Student: The target is the cyanophage baseplate Pam3 plug gp18 domain-containing protein, from Enterobacterales.

Target sequence: MQFNEIPLSPDNQQFRVLLGDTTYTLRIIWRDAAGWIMDVMDSGGAALLSGVPLLTGVNLLRQYPQLGIDGALVVATDKGAPDEPTKTNLGTYSHLIFVQE

Starting minibinder sequence: MKEFYEELYKYLKEFEELAEDNEDAAFFYRILKKMFKEILKNIDDPEEKEYQLELLVVMFDNALKRIKKQ

Here is the predicted structure of the unmutated complex.
């Protein structure tokens, strides 16, 4: 079991990432009322998972075991920072972490 | 570094109790047990070890707060 931090910035972004043995495309977009929202696509751009808010204290993939992603995505925020990622602190005082079994 | 150990031992006890009745707590308890051991065993660089221990602490701070709101 290991942590792999997925580097983020406080920008709308889309990038490829290796999660376990498979490369996915993550898209992370700020939505005013909802906060930071994550979409997961396969390497060909087909949507696998859409509209997942970046929230602490949960496995973001918990309800999607059918995707076959061998691990968990977890958000953490630094001590003294707000309990959820803010528009401006994503990647610096809030972190997206892949936990691989 | 010593304060991270004290907090993580506290979380081990607390999440062990919570895991009986809460699926999120059970998930985080399993992570805590394995990752704490893995960090201590496999990371030799003191700065990297401290980074990983701190990340583990904040993850469990976040998780406990969410579980207590439920």

Tutor: All structures and binding outcomes here are computed predictions, with nothing measured in an assay.

Student: What is the expected effect on binding of changing the binder's glutamine 52 to leucine?

Tutor: It is expected to enhance binding greatly, and this candidate becomes the working design. Gln52, in helix 4, only grazes the target's Phe3, and Leu52 has no steady target contact, so direct contacts don't explain the gain. The effect may be indirect: the binder's Glu38 and Ile39 now meet that phenylalanine, and its Val58 meets the target's Lys79.

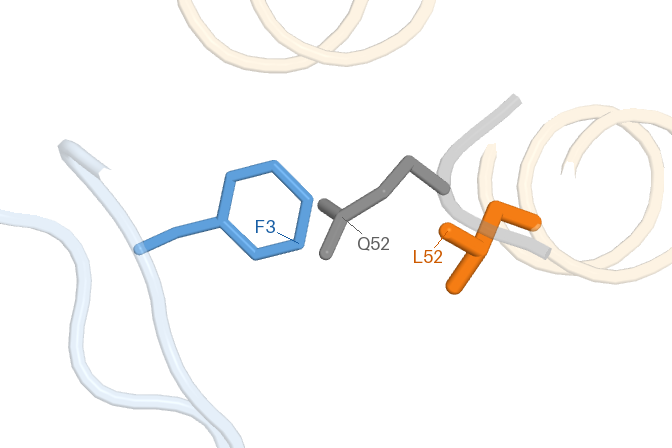
Glutamine 52 to leucine, with the old side chain in gray, the new one in orange and the target's Phe3 in blue. Only one of the repeated predictions is pictured each time, with dashes for its possible hydrogen bonds; the text follows the consensus of the predictions, so the two can differ.

Student: If isoleucine 31 to phenylalanine goes into the binder, is the complex more or less stable?

Tutor: Much less stable, by prediction. Ile31, in helix 2, lightly touches the target's Ala72, Val74, Val99 and Glu101. The ring rests against the first three, but the binder's Phe27 loses the target's Asn59 and Ala72, and its Arg30 loses a salt bridge to the target's Glu101. The extra bulk probably displaces these neighbors.

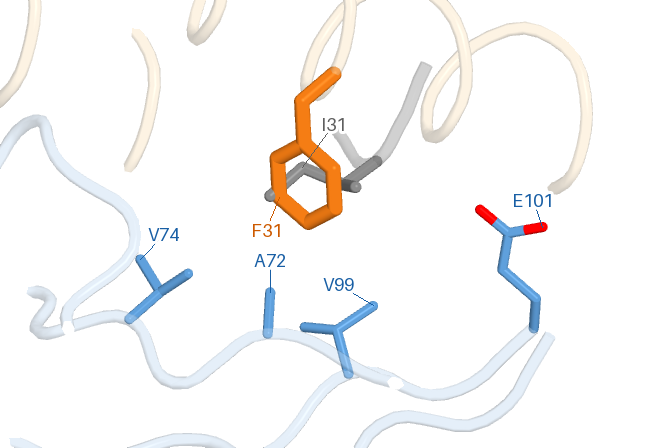
Isoleucine 31 to phenylalanine, with the target's Ala72, Val74, Val99 and Glu101.

Student: Is arginine 30 to histidine, together with arginine 66 to leucine, an improvement or a regression?

Tutor: A large predicted regression. Arg30 pairs with the target's Glu101, while Arg66, in helix 4, pairs with the target's Glu84, hydrogen-bonds to its Thr56 backbone and lies against its Gly57. This candidate cannot be placed reliably, so its new contacts are unknown. Removing two salt bridges is a plausible cause, though neither change can be blamed alone.

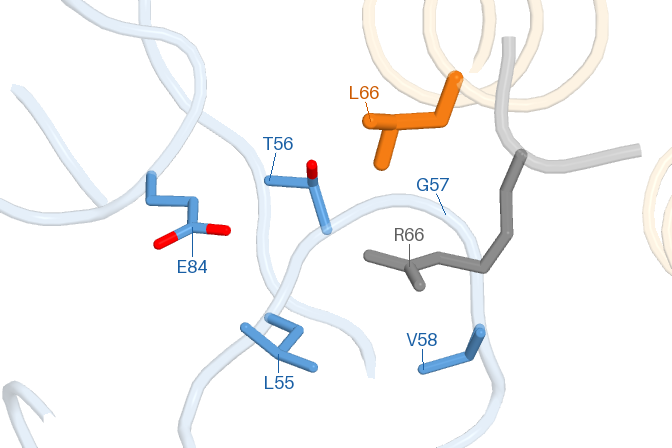
Arginine 66 to leucine, with the target's Leu55, Thr56, Gly57, Val58 and Glu84.

Student: Is methionine 35 to leucine likely to hurt the interaction?

Tutor: Yes, it is predicted to hurt badly. From a binder loop, Met35 reaches the target's strand residues Phe3, Ile97 and Val99. Leu35 gives up Ile97 and adds the target's Met1 and Gln2. Both side chains are hydrophobic, so the branched shape may be seating the binder differently.

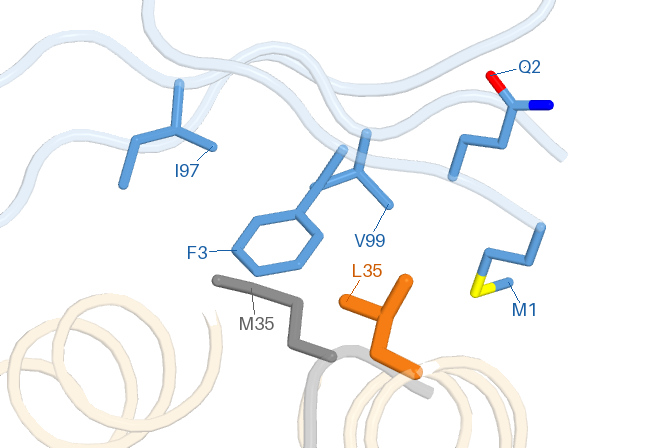
Methionine 35 to leucine, with the target's Met1, Gln2, Phe3, Ile97 and Val99.

Student: What consequence do asparagine 42 to leucine and methionine 59 to leucine have together?

Tutor: Predicted binding becomes weaker. Loop position 42 has no lasting target contact either way. In helix 4, Met59 touches the target's Val74 and Ala76, whereas Leu59 trades Val74 for the target's Phe3. Leucine may fit these strands less well, but the two changes aren't separated.

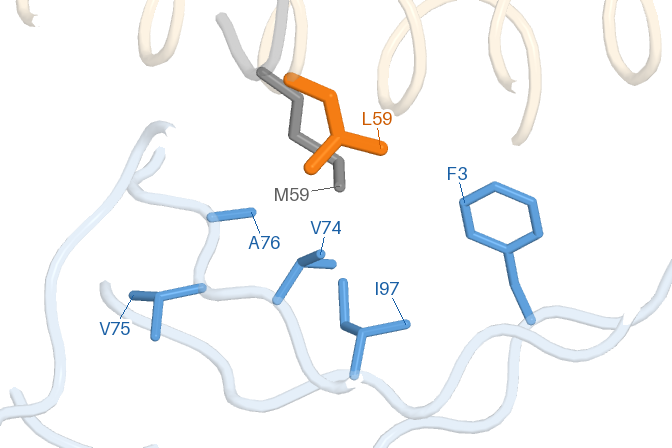
Methionine 59 to leucine, with the target's Phe3, Val74, Val75, Ala76 and Ile97.

Student: What effect should I expect from isoleucine 39 to phenylalanine?

Tutor: It is expected to diminish binding sharply. Ile39, in helix 3, sits against the target's Phe3, and Phe39 reaches the target's Met1 as well. However, the binder's Glu38, Val58 and Lys65 lose their respective target partners, Phe3, Lys79 and Asp83. Making room for the ring may disturb the wider interface.

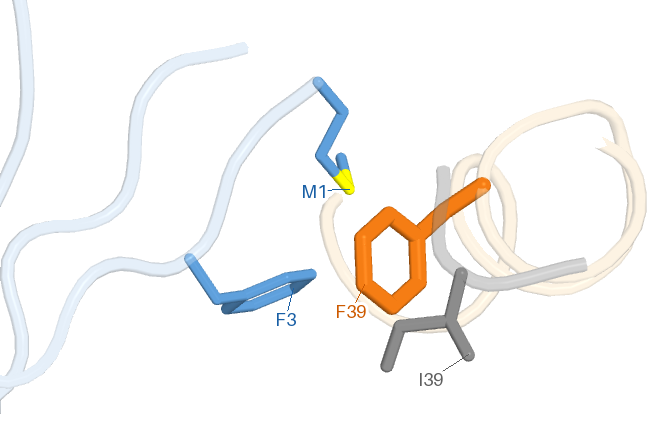
Isoleucine 39 to phenylalanine by the target's Met1 and Phe3, with the old binder laid onto the new pose.

Student: Is the complex more or less stable with asparagine 62 to glycine?

Tutor: Far less stable, as modelled. Asn62, in helix 4, leans on the target's Thr56 and hydrogen-bonds to its Thr77, while glycine only brushes them. Having no side chain probably costs packing, and glycine may also loosen the helix.

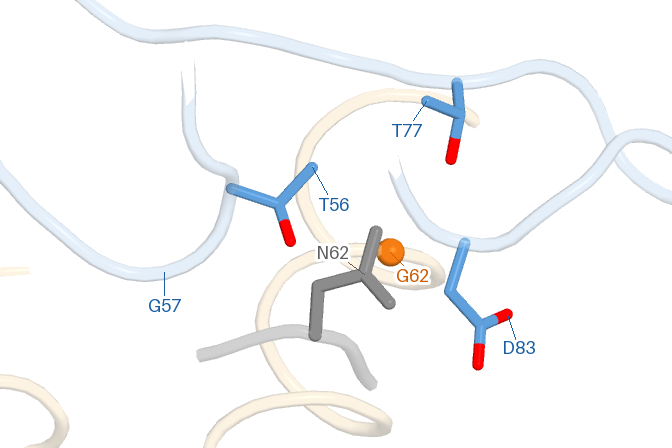
Asparagine 62 to glycine, with the target's Thr56, Gly57, Thr77 and Asp83.

Student: Is glutamate 54 to arginine an improvement on the working design or a regression?

Tutor: A predicted regression. Glu54, in helix 4, lies against the target's Lys79, whereas Arg54 only skims the target's Asp78. A negative side chain presumably suits that lysine better than a positive one does.

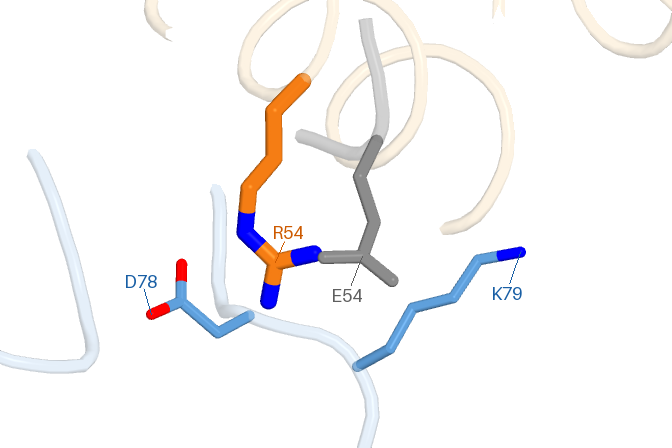
Glutamate 54 to arginine, with the target's Asp78 and Lys79.

Student: Is glutamate 54 to proline likely to hurt?

Tutor: Yes, and the computed loss is large. The contact with the target's Lys79 disappears again, and Pro54 finds no steady partner. Proline also lacks the backbone hydrogen that a helix uses for bonding, which may explain why it fares worse than arginine.

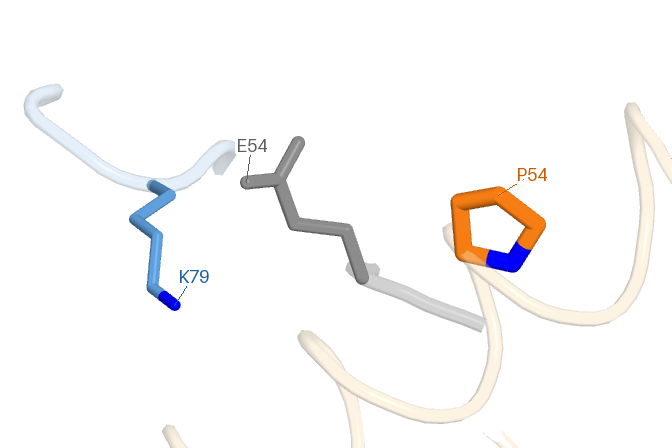
Glutamate 54 to proline, with the target's Lys79.

Student: What does arginine 66 to methionine do to binding?

Tutor: Modelled binding becomes much weaker. Met66 lies along the target's Thr56, Gly57 and Asp83, but lacks arginine's hydrogen bond to the Thr56 backbone and its salt bridge to the target's Glu84. This suggests that packing alone cannot replace those polar links.

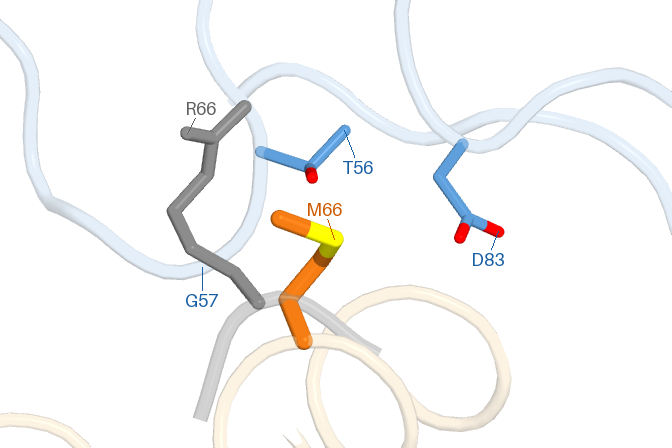
Arginine 66 to methionine by the target's Thr56, Gly57 and Asp83, with the old binder laid onto the new pose.

Student: What is the expected effect of glutamate 38 to threonine plus leucine 55 to tyrosine?

Tutor: The pair is expected to diminish binding greatly. In helix 3, Glu38 contacts the target's Gln2 and Phe3, while Thr38 hardly reaches its Met1. In helix 4, Tyr55 keeps leucine's contact with the target's Ala76 and adds its His95 and Asp78, hydrogen-bonding to the latter. Either the lost reach or the added bulk could be responsible.

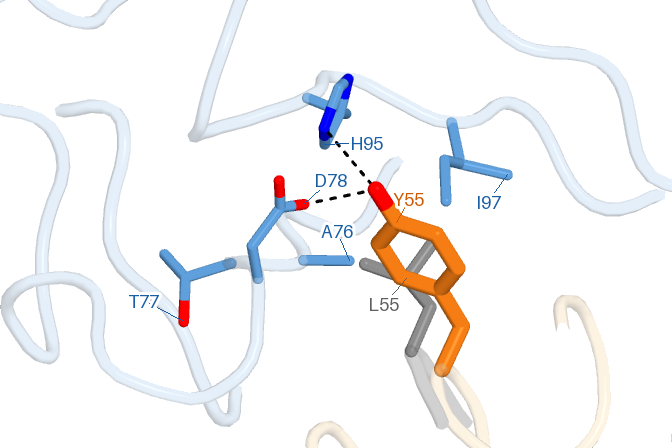
Leucine 55 to tyrosine, with the target's Ala76, Thr77, Asp78, His95 and Ile97.

Student: Does asparagine 62 to threonine make the complex more or less stable?

Tutor: More stable, by prediction, so Thr62 joins Leu52 in the working design. Threonine still rests on the target's Thr56, though asparagine's hydrogen bond to the target's Thr77 is gone. The contacts don't explain the gain, but alongside the glycine result they suggest that a compact side chain here matters more than that bond.

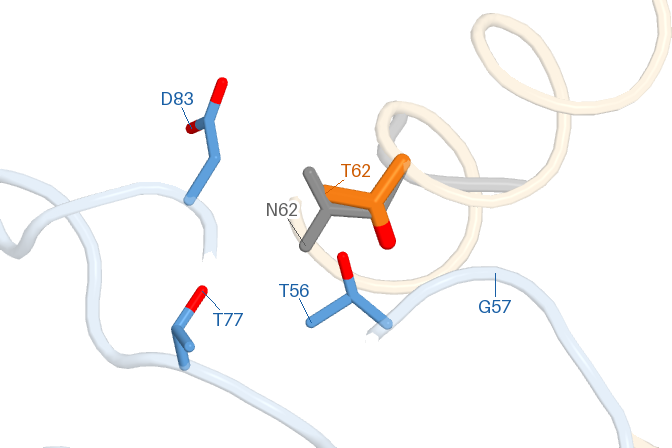
Asparagine 62 to threonine, with the target's Thr56, Gly57, Thr77 and Asp83.

Student: Is valine 58 to alanine an improvement or a regression?

Tutor: A regression in predicted binding. Val58, in helix 4, presses against the target's Lys79, while Ala58 only grazes its Ala76, Thr77 and Asp78. Alanine is probably too short to pack against the lysine's carbon chain.

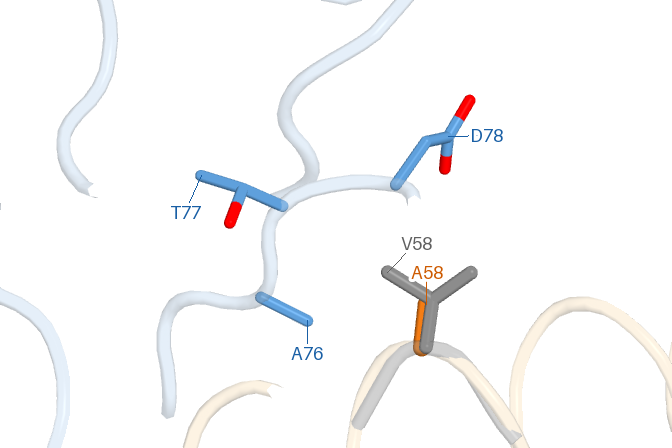
Valine 58 to alanine by the target's Ala76, Thr77 and Asp78, with the old binder laid onto the new pose.

Student: Are leucine 32 to serine and methionine 35 to asparagine together likely to hurt?

Tutor: No, they are predicted to help, and both enter the working design. Position 32, in helix 2, has no steady target contact before or after, and Asn35 gives up methionine's hold on the target's Phe3, Ile97 and Val99. The binder shifts, its Glu7, Ile31 and Lys34 gaining the target's Lys79, Glu101 and Met1, respectively. That new seating may be the benefit, but neither change can take the credit alone.

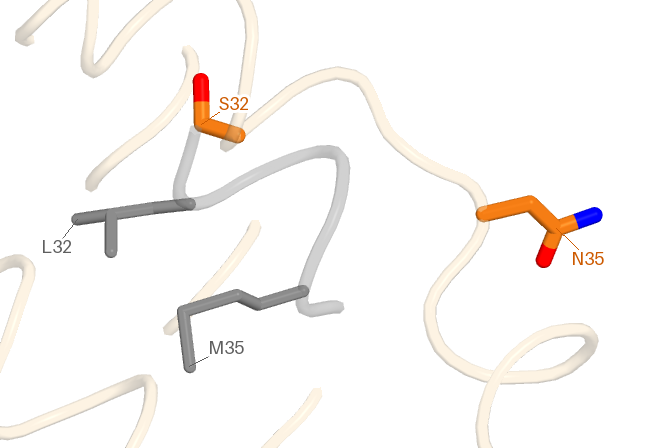
Methionine 35 to asparagine and leucine 32 to serine, with the old binder laid onto the new pose and no target residue close enough to draw.

Student: What consequence does phenylalanine 27 to tyrosine have?

Tutor: Computed binding becomes far weaker. Phe27, in helix 2, sits on the target's Ala72. Tyr27 also reaches the target's Asn59 and hydrogen-bonds to its Glu101, but the binder's Arg30 and Ile31 lose that glutamate. The hydroxyl may gain its bond at the expense of a more useful salt bridge.

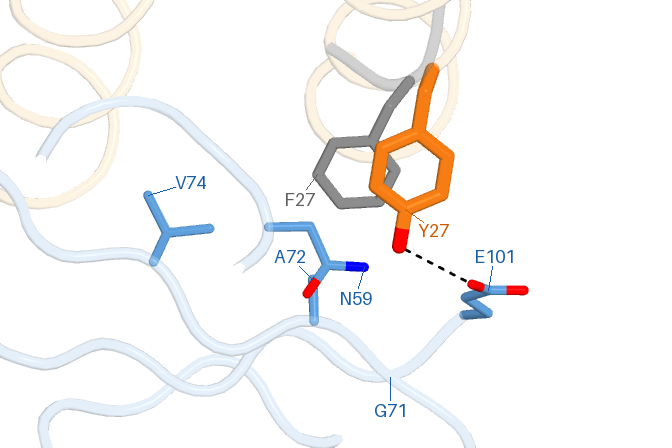
Phenylalanine 27 to tyrosine, with the target's Asn59, Gly71, Ala72, Val74 and Glu101.

Student: What should I expect from alanine 63 to leucine?

Tutor: It is expected to diminish binding substantially. Both residues contact the target's Gly57 from helix 4, but with leucine the binder's Phe28 loses that glycine, and its Phe36 and Ile39 lose the target's Met1. There is probably room for only a small side chain against this loop.

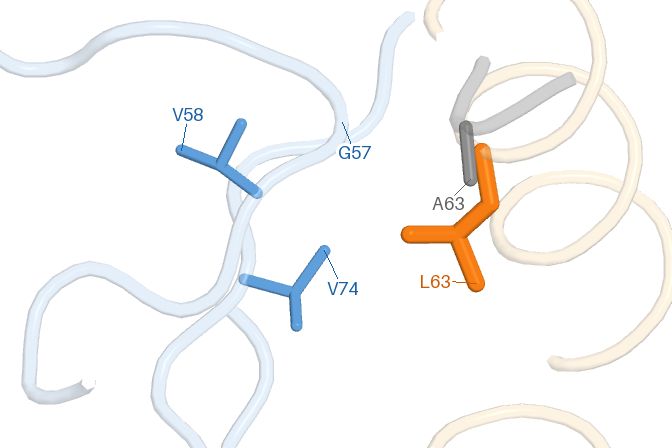
Alanine 63 to leucine, with the target's Gly57, Val58 and Val74.

Student: With methionine 59 to glutamine, is the complex more or less stable?

Tutor: Much less stable, in the prediction. Met59 now covers the target's Val74, Ile97 and Val99, while the glutamine candidate has no trustworthy placement from which to read contacts. Glutamine is similar in length, so its polar amide likely suits this hydrophobic patch poorly.

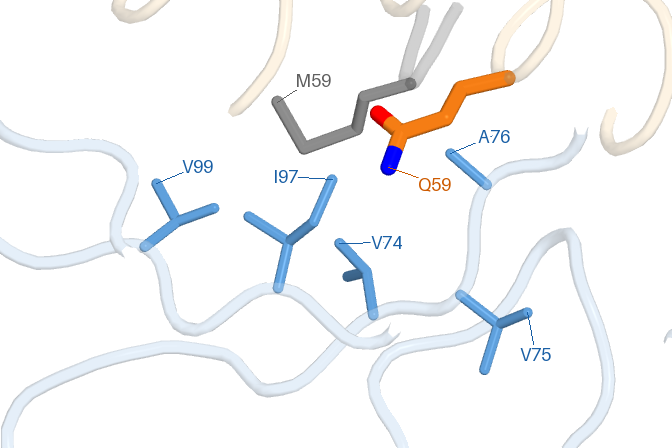
Methionine 59 to glutamine, with the target's Val74, Val75, Ala76, Ile97 and Val99.

Student: Which design is best overall?

Tutor: The one carrying glutamine 52 to leucine, asparagine 62 to threonine, leucine 32 to serine and methionine 35 to asparagine. It is predicted to bind far better than the start, with a confidently modelled interface.

Its sequence: MKEFYEELYKYLKEFEELAEDNEDAAFFYRISKKNFKEILKNIDDPEEKEYLLELLVVMFDTALKRIKKQ

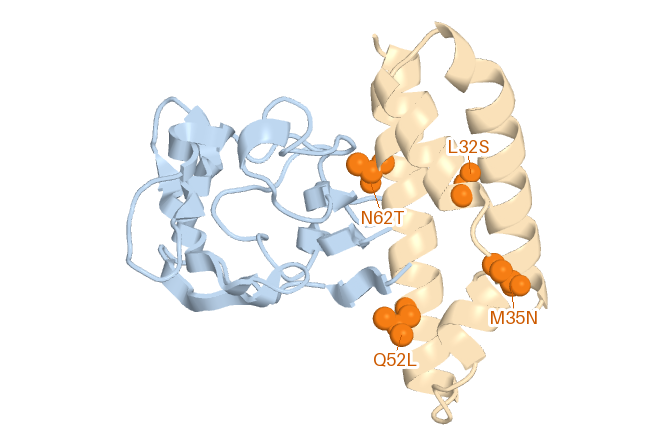
The whole final complex, with the target in pale blue, the binder in pale orange and the side chains that differ from the start as orange spheres.

Student: What does this target want from a binder?

Tutor: The predictions favor hydrophobic side chains across its strands. In the final design, Met59 covers the target's Val74, Ile97 and Val99, while Leu40, Leu52, Leu55 and Leu56 gather around its Phe3. From helix 2, Phe27, Phe28 and Ile31 meet the target's Ala72, Val74 and Val99, respectively.

Beside the target's Thr56 and Gly57, they favor a compact threonine at binder position 62, a small alanine at 63, and an arginine at 66 that bonds to the target's backbone. Around this core, the binder's Glu7 pairs with the target's Lys79, Glu23 and Asp24 with its Arg62, Arg30 with its Glu101, and Lys69 with its Asp83.

They disfavor extra bulk at binder positions 31, 39 and 63, tyrosine at 27, leucine at 35, arginine or proline at 54, alanine at 58, glutamine at 59, glycine at 62 and a nonpolar residue at 66. Above all, they favor side chains that fit without costing their neighbors existing contacts.